# Mutational analysis of a minibinder against a bacterial DUF5615 domain-containing protein

Target, a bacterial DUF5615 domain-containing protein: MKFLLDMGVGQSTAAFLRDRGHDAVHLRERGLQRLPDEEIIEEAQKEGRIILTHDLDFGRLIALSRKRLPSVITLRLDNMQATNVNHYVIEVLAQFSSALEAGALVSVNERAIRVRHLPIE

Starting minibinder, 88 residues: MPPLSEVEREYAGQLIRLAVFAADHGELTAGEPRGLVAYMRGRSERARRVADYYEEAVDSVFEEEELSDEEAHARYEELIRRMREELR

Predicted starting complex, target first:
């Protein structure tokens, strides 16, 4: 699967995903860290990348836009250290890869994973 | 009661999508909806109802100590359903 990781997620998580055969890039690796969120969303959509973020703004913009893509995984974990993040990311991918490919907003905290199919009507 | 105007329908849709997002993420979005809520409250009776249901959903996010996570989610879904009814 293809991913775009924002500044709130560690670059080591991008490397972790690459080691597992995914096409993962971090905003810092692409020099996109200074772009407005709307332009980052456009880049993810053009490349068919799922956005992996700690920031509510990406999911909110997609919800309001009525777009089907890109999918967004929003991490709302109390512990954002890479080992913990990587554990939850793998769990999301194991359970919801088809939804993510079709277009979904995924919210993750330590108690639940919630999935909302896009577009939101 | 008259149906929502075209502008009121567009703004109601934005409030619905924000409520859905908040329900799924357990968190309010920053202040932008407050201007929209105030606008809708000053318009038709249906628009005011949509704004009131939105505000009730938002208040539930901050006052969840009395409800389980599942009860809170069911409450949000019911409020969203009521908002959608005003669009019909």
């Amino acid at each position: 699967m293809k991913f775009l990781l924002d500044m709130g997620v560690g670059q080591s998580t991008a490397a972790f995903l690459r080691d597992r055969g995914h096409d993962a890039v971090h905003l810092r690796e692409r020099g996109l860290q200074r772009l407005p969120d709307e332009e980052i969303i456009e880049e993810a959509q053009k490349e068919g990348r799922i956005i992996l973020t700690h920031d509510l703004d990406f999911g909110r913009l997609i919800a309001l836009s009525r777009k089907r893509l890109p999918s967004v995984i929003t991490l709302r974990l109390d512990n954002m250290q890479a080992t913990n993040v990587n554990h939850y990311v793998i769990e999301v991918l194991a359970q919801f890869s088809s939804a993510l490919e079709a277009g979904a907003l995924v919210s993750v905290n330590e108690r639940a994973i919630r999935v909302r199919h896009l577009p939101i009507e | 009661m008259p149906p929502l105007s075209e502008v009121e329908r567009e703004y109601a849709g934005q409030l619905i999508r924000l409520a859905v997002f908040a329900a799924d993420h357990g968190e309010l979005t920053a202040g932008e909806p407050r201007g929209l809520v105030a606008y809708m409250r000053g318009r038709s009776e249906r628009a005011r109802r949509v704004a009131d249901y939105y505000e009730e959903a938002v208040d539930s996010v901050f006052e969840e100590e009395e409800l389980s996570d599942e009860e809170a989610h069911a409450r949000y879904e019911e409020l969203i359903r009521r908002m959608r009814e005003e669009l019909r």

The target site combines hydrophobic residues (Leu56, Ala63, Leu64, Leu105, Ile120) with many arginines (Arg60, Arg66, Arg76, Arg111, Arg114, Arg116). The starting binder meets it with helix 1, the following loop and helix 4. All structures and binding outcomes here come from computation, not experiment. Mutations are always in the binder, and target residues are identified as such.

## p.Gln14Ala + p.Val20Ala + p.His25Thr

If the starting binder receives these mutations, it is predicted to bind more strongly. In helix 1, Thr25 keeps target Leu56 but gives up the histidine's contacts with target Thr74 and Ser107, while positions 14 and 20 keep their partners. Binder Arg17 gains a hydrogen bond to the target Ile120 backbone, and binder Asp24 trades a backbone hydrogen bond to target Ser107 for contact with target Arg114. The variant becomes the working design.

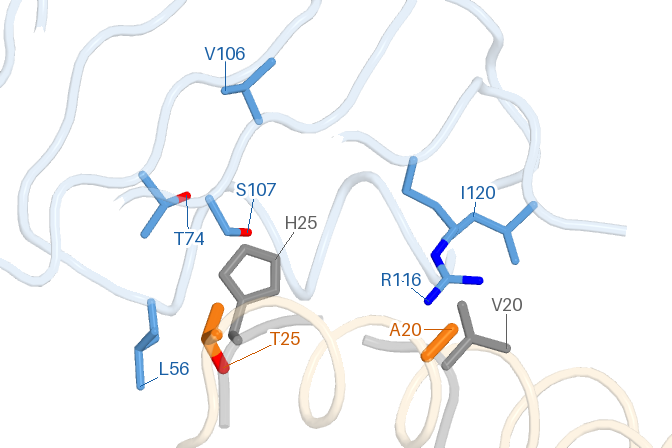
p.His25Thr + p.Val20Ala, with old side chains in gray, new ones in orange, and target residues, including Leu56 and Arg116, in blue. The close-ups each come from a single predicted structure, whose polar contacts are dashed; the text goes by what most predictions agree on, which may be fewer bonds.

## p.Met1Gln + p.Thr29Ala

On evaluation, p.Met1Gln + p.Thr29Ala helps predicted binding. Loop residue Thr29 only grazes target Arg60, whereas Ala29 rests against both target Leu56 and Arg60. Position 1 has no lasting target contact, so a better-seated loop is a plausible cause, though neither mutation is tested alone. Both are carried forward.

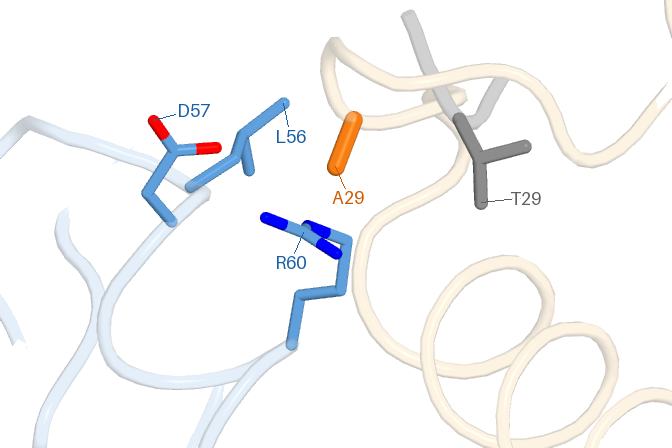
p.Thr29Ala beside target Leu56, Asp57 and Arg60.

## p.Asp24Arg + p.Ala30Ser + p.Glu70Asp

The computed call on this variant is strongly unfavorable, and no reliable complex emerges. In the working design, Asp24 of helix 1 forms a salt bridge with target Arg116, while Ala30 and Glu70 are peripheral. Placing a positive charge beside target Arg114 and Arg116 probably turns attraction into repulsion. The variant is dropped.

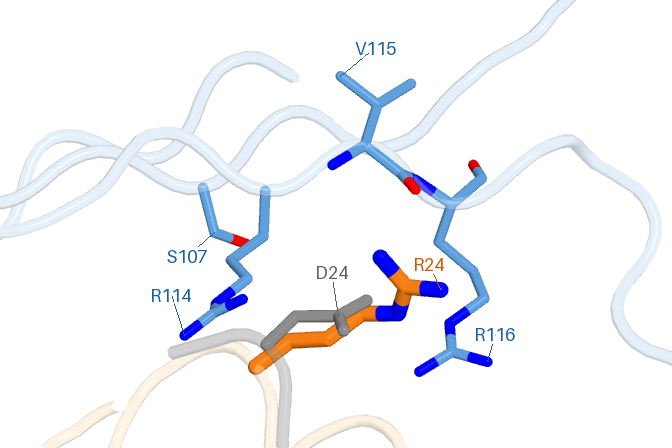
p.Asp24Arg overlaid on the earlier pose, near target Arg114 and Arg116.

## p.Ala14Leu + p.Asp24Gln + p.Asp69Gln

These mutations make predicted binding far weaker, leave the binder's placement uncertain and are discarded. Neutral glutamines cannot reproduce the salt bridges from Asp24 to target Arg116 and from Asp69, in helix 4, to target Arg111. Lost charge pairing is a likely cause, although Leu14 also adds bulk near target Leu64.

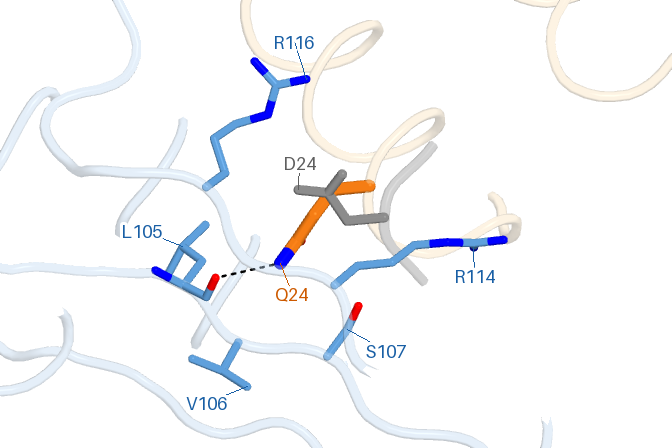
p.Asp24Gln with target Ser107, Arg114 and Arg116.

## p.Ala20Val + p.Thr25His + p.Ala29Val

The verdict on this combination is greatly reduced predicted binding. Val20 and His25 restore their starting contacts, but Val29 loses the loop's hold on target Leu56 and Arg60. Binder Asp24 and His73 also lose packing against target Arg114, as does Asp69 against target Arg111, suggesting a looser fit overall. The working design stands.

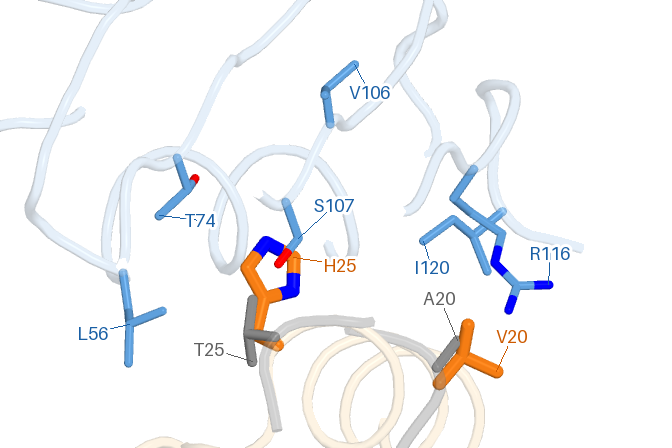
p.Thr25His + p.Ala20Val with target Leu56, Thr74, Ser107 and Arg116.

## p.Arg17Gln + p.Ala20Trp + p.Asp24Gln

If helix 1 is mutated this way, the binder is expected to bind far less strongly, and it cannot be placed reliably. The variant removes both the Asp24 salt bridge and Arg17, which spans target Ala63, Leu64, Arg66 and Ile120. Tryptophan may also crowd target Arg116 and Ile120. None of the mutations is kept.

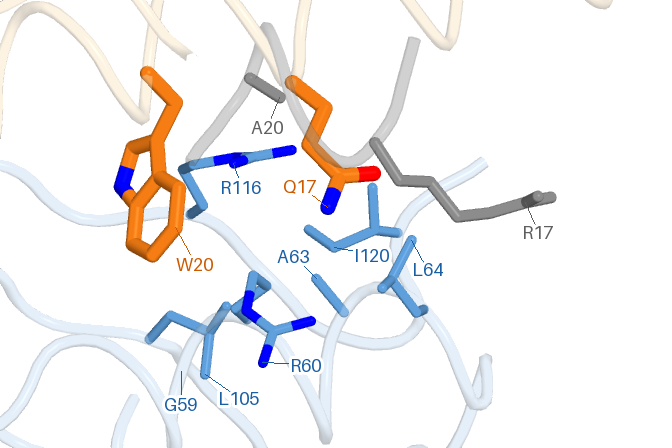
p.Arg17Gln + p.Ala20Trp with target Ala63, Leu64, Arg116 and Ile120.

## p.Ala14Met + p.Arg17Met + p.Leu28Phe

When evaluated, this set severely hurts modelled binding, gives no dependable complex and is rejected. The Met17 side chain cannot donate arginine's hydrogen bond to the target Ile120 backbone. Met14 and loop residue Phe28 enlarge side chains that previously just brush target Leu64 and Leu56, so crowding may contribute.

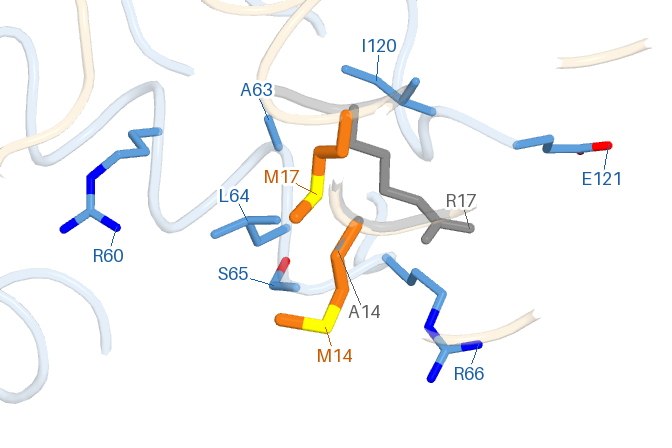
p.Arg17Met + p.Ala14Met overlaid on the earlier pose, near target Leu64, Arg66 and Ile120.

## p.Ala30Asp + p.Tyr53Leu + p.Ala57Phe

For predicted binding, the call on these mutations is favorable. Ala30 lightly contacts target Asp57 and Arg60, while Asp30 stays near only the arginine, whose charge may suit it. Positions 53 and 57, in helix 3, lie off the interface. Binder Ala20 gains a backbone hydrogen bond to target Arg116 and Phe21 reaches target Thr74, although Arg17 leaves target Leu64. Repacking within the binder may reseat helix 1, but no single mutation can be credited. All three enter the working design.

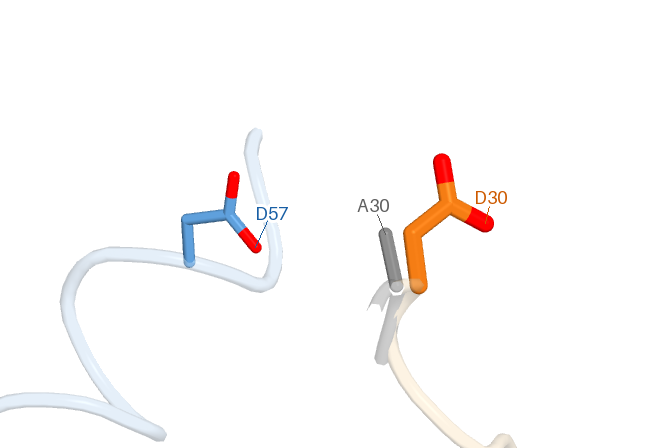
p.Ala30Asp beside target Asp57.

## p.Tyr11Phe + p.Phe62Tyr + p.Glu86Leu

These mutations make predicted binding essentially no different. The positions, in helices 1, 3 and 4, have no persistent target contact before or after, and the variant is not retained.

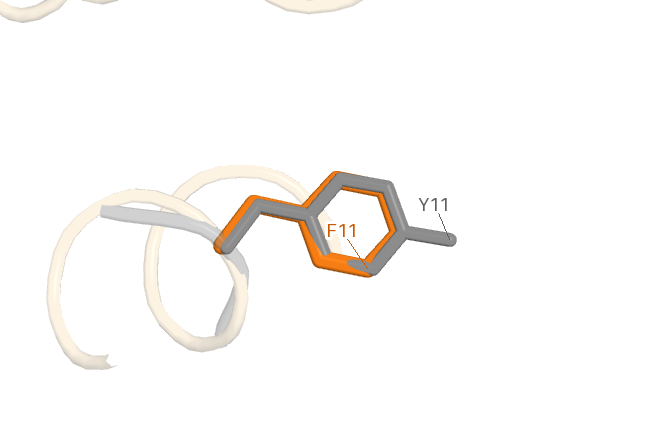
p.Tyr11Phe, with no target residue near enough to draw.

## p.Ala38Glu + p.Phe62Tyr + p.Glu86Leu

The verdict here is roughly unchanged computed binding. Glu38 adds an acid to helix 2 but, like the other two residues, does not engage the target. Negative charge seems to offer little without a nearby partner. The working design is unaltered.

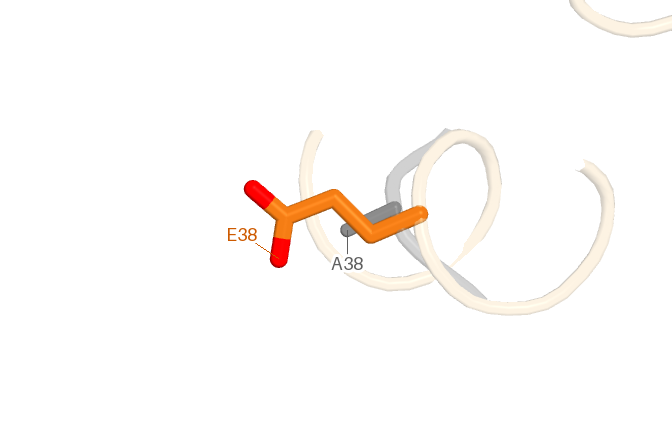
p.Ala38Glu, with no target residue in drawing range.

## p.Leu18Tyr + p.Asp30Glu + p.His73Gln

With these mutations, the binder is predicted to bind much less strongly, and its position is unresolved. Leu18 in helix 1 normally lies against target Arg60 and Leu64, where tyrosine may fit poorly. The variant also replaces His73, the helix 4 hydrogen-bond partner of target Arg114, and lengthens the acid at position 30. It is set aside.

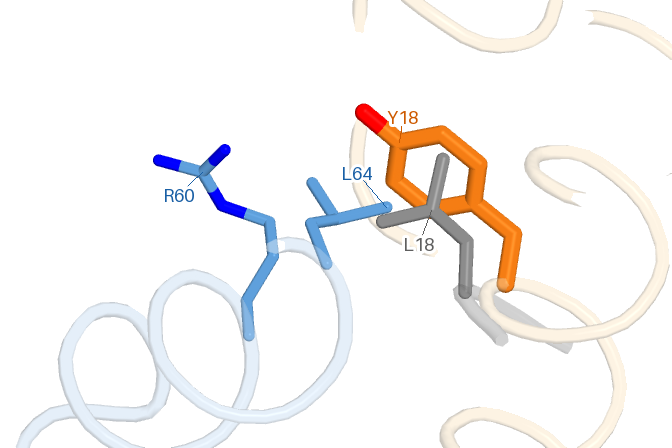
p.Leu18Tyr with target Arg60 and Leu64.

## p.Ile16Tyr + p.Glu27Met + p.Asp69Ser

Evaluation shows that this combination hurts predicted binding. Loop residue Met27 still touches target Arg76 but loses glutamate's salt bridge to it and the contact with target Leu56. Ser69 likewise forfeits the bridge to target Arg111. Tyr16 gains contact with target Ile120, apparently too little to compensate, and the variant is dropped.

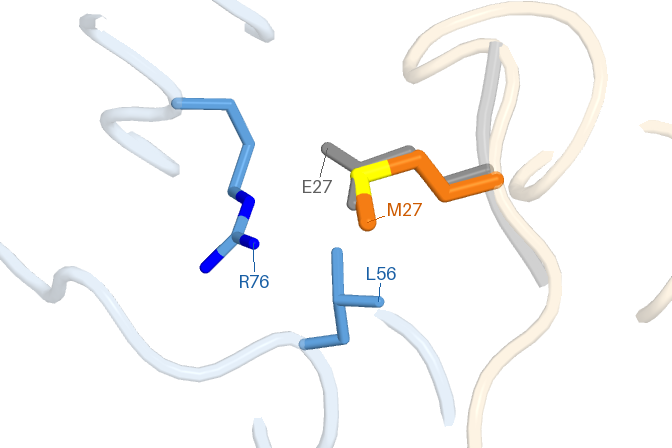
p.Glu27Met with target Leu56 and Arg76.

## p.Leu18Phe + p.Phe21Tyr + p.Ala29Leu

This set makes modelled binding much weaker and yields no trustworthy complex. Binder Phe21 normally nestles among target Leu56, Gly59, Arg60, Thr74 and Leu105, where an added hydroxyl could be hard to accommodate. Phe18 and Leu29 also add volume near target Arg60, so the cause is unresolved. The working design stays.

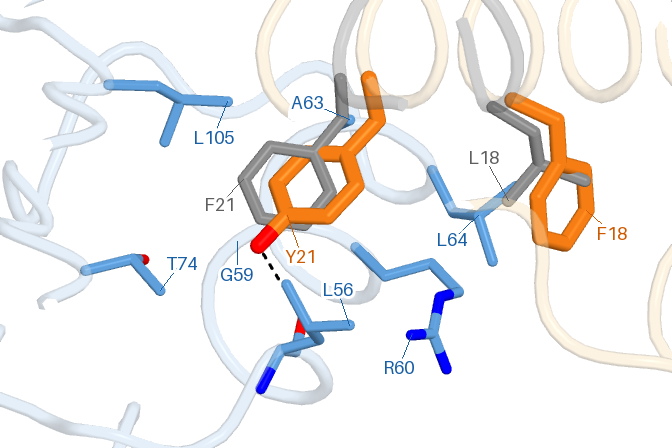
p.Phe21Tyr + p.Leu18Phe with target Leu56, Arg60, Leu64 and Leu105.

## p.Gly35Glu + p.Tyr54Phe

The computed call on p.Gly35Glu + p.Tyr54Phe is neutral. Neither the old nor the new residues, in helices 2 and 3, hold contact with the target, and the pair is not carried forward.

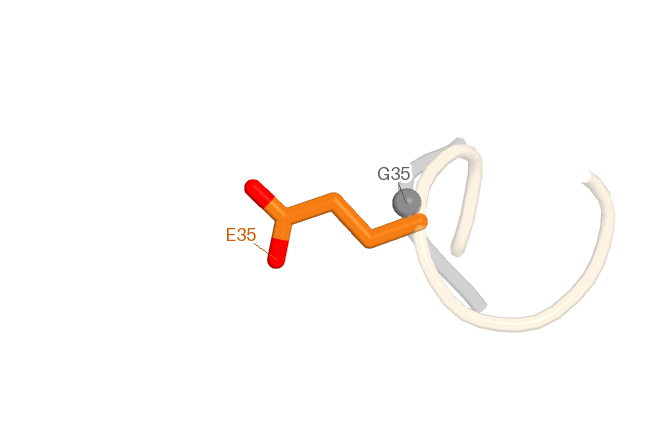
p.Gly35Glu, with no target residue close enough to show.

## p.Arg17Ala + p.Glu70Arg + p.His73Arg

The verdict on this variant is reduced predicted binding. Ala17 keeps target Ala63 and Ile120 but loses the hydrogen bond to the latter's backbone. Arg73 replaces a hydrogen bond to target Arg114 with a close like charge, and Arg70 makes no lasting contact. Binder Asp69 switches its salt bridge from target Arg111 to Arg114. These changes appear to outweigh any relief of repulsion between Arg17 and target Arg66, and they are discarded.

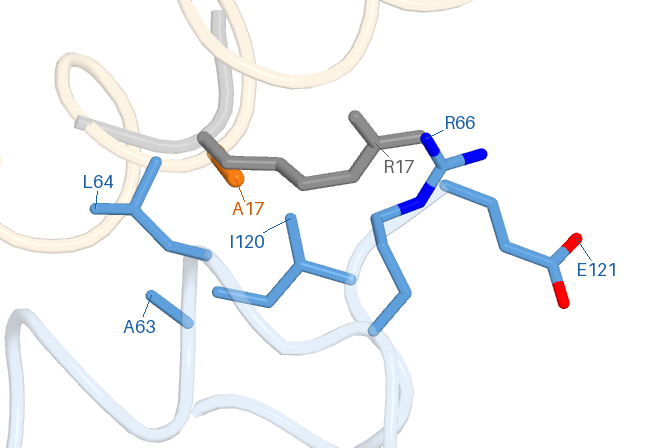
p.Arg17Ala with target Ala63, Arg66 and Ile120.

## p.Ala14Gln + p.Leu18Trp + p.His73Glu

If the working design takes these mutations, it is expected to bind far less strongly. Gln14 and Trp18 keep their predecessors' partners, and Glu73 even forms a salt bridge with target Arg114. However, the hydrogen bonds from binder Arg17 and Ala20 disappear, as does Phe21's contact with target Thr74. The bulky tryptophan may displace helix 1. The variant is rejected.

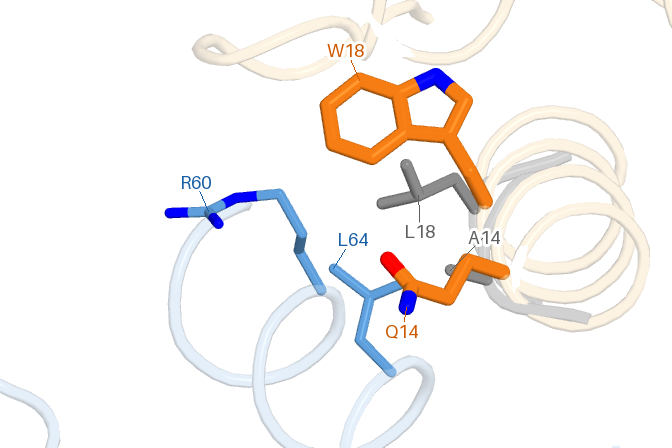
p.Leu18Trp + p.Ala14Gln with target Arg60 and Leu64.

## p.Ala20Val + p.Ala29Ile + p.Glu64Arg

On evaluation, these mutations neither help nor hurt predicted binding appreciably, and they are not adopted. Val20 stays against target Arg116 and Ile120 without the backbone hydrogen bond, Ile29 adds target Asp57 to its contacts, and loop residue Arg64 remains off the interface. Positions 20 and 29 can thus accept larger residues, which hints that His25 contributes to the earlier loss with p.Ala20Val + p.Thr25His + p.Ala29Val.

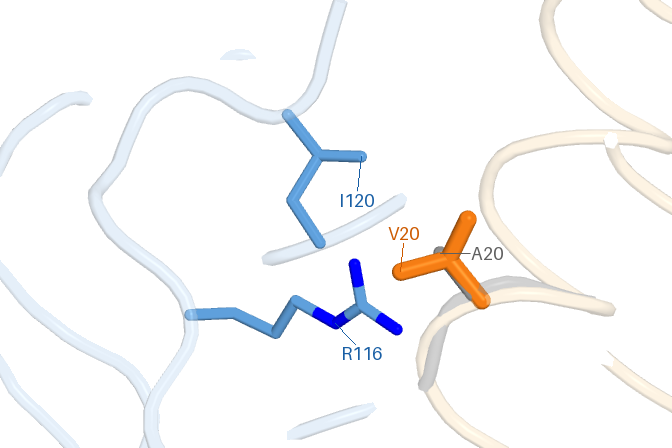
p.Ala20Val with target Arg116 and Ile120.

## p.Arg17Gln + p.Ala20Asp + p.Arg84Phe

The predicted effect of this set is highly unfavorable, with no credible bound arrangement. It removes the arginines that hydrogen-bond to the target backbone at Ile120 and Glu121, from helices 1 and 4 respectively. Asp20 also puts a charge beside hydrophobic target Ile120. Any of these could contribute, and none is kept.

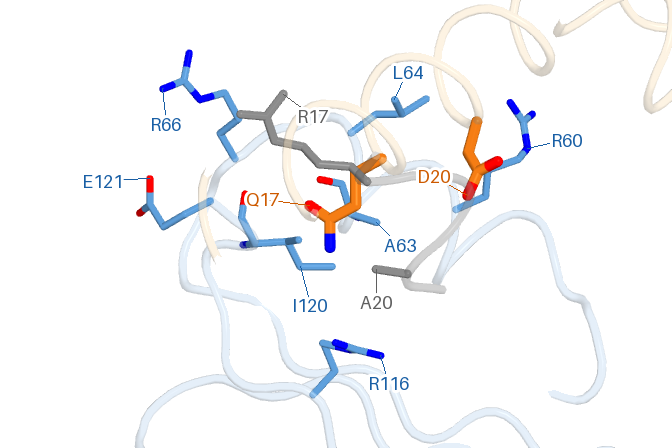
p.Arg17Gln + p.Ala20Asp overlaid on the earlier pose, near target Arg66, Arg116 and Ile120.

## p.Ala20Thr + p.Glu27Val + p.Asp69Glu

These mutations make predicted binding far weaker and leave the complex undefined. Val27 cannot form the salt bridge with target Arg76, Thr20 brings a hydroxyl near target Ile120, and Glu69 lengthens the partner of target Arg111. The lost bridge is a plausible but unisolated cause. The working design is retained.

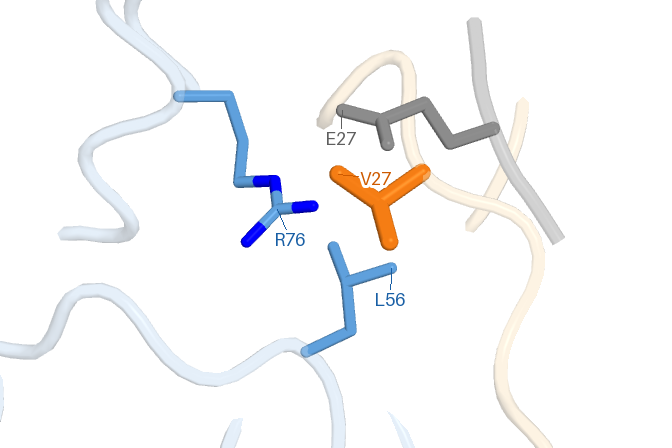
p.Glu27Val overlaid on the earlier pose, near target Leu56 and Arg76.

## Final design and what the target favors

The best design carries p.Met1Gln + p.Gln14Ala + p.Val20Ala + p.His25Thr + p.Thr29Ala + p.Ala30Asp + p.Tyr53Leu + p.Ala57Phe. It is predicted to bind far better than the starting binder, through a confidently modelled interface.

Final sequence: QPPLSEVEREYAGALIRLAAFAADTGELADGEPRGLVAYMRGRSERARRVADLYEEFVDSVFEEEELSDEEAHARYEELIRRMREELR

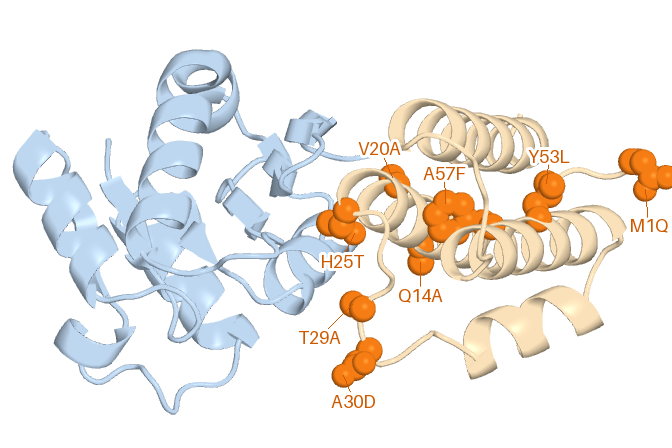
The final complex, with the target in pale blue, the binder in pale orange and side chains that differ from the start as orange spheres.

The predictions favor a closely fitted hydrophobic center on binder helix 1, with Phe21 against target Leu56 and Leu105, and Leu18 against target Arg60 and Leu64. Compact binder residues Ala20, Thr25 and Ala29 suit the surroundings, although Val20 with Ile29 is tolerated.

Around this center, the models favor binder acids facing target arginines: Asp24 and Glu77 with Arg116, Glu27 with Arg76, and Asp69 with Arg111. Hydrogen bonds complete the interface, from binder Arg17 and Arg84 to the target backbone and from binder His73 to target Arg114.

The predictions argue against removing the acids at binder positions 24, 27 and 69, replacing Arg17, placing aromatics at position 18, or adding positive charge beside target Arg114. Variants confined to positions off the interface change little. Because every variant combines mutations, these preferences for individual positions remain inferences.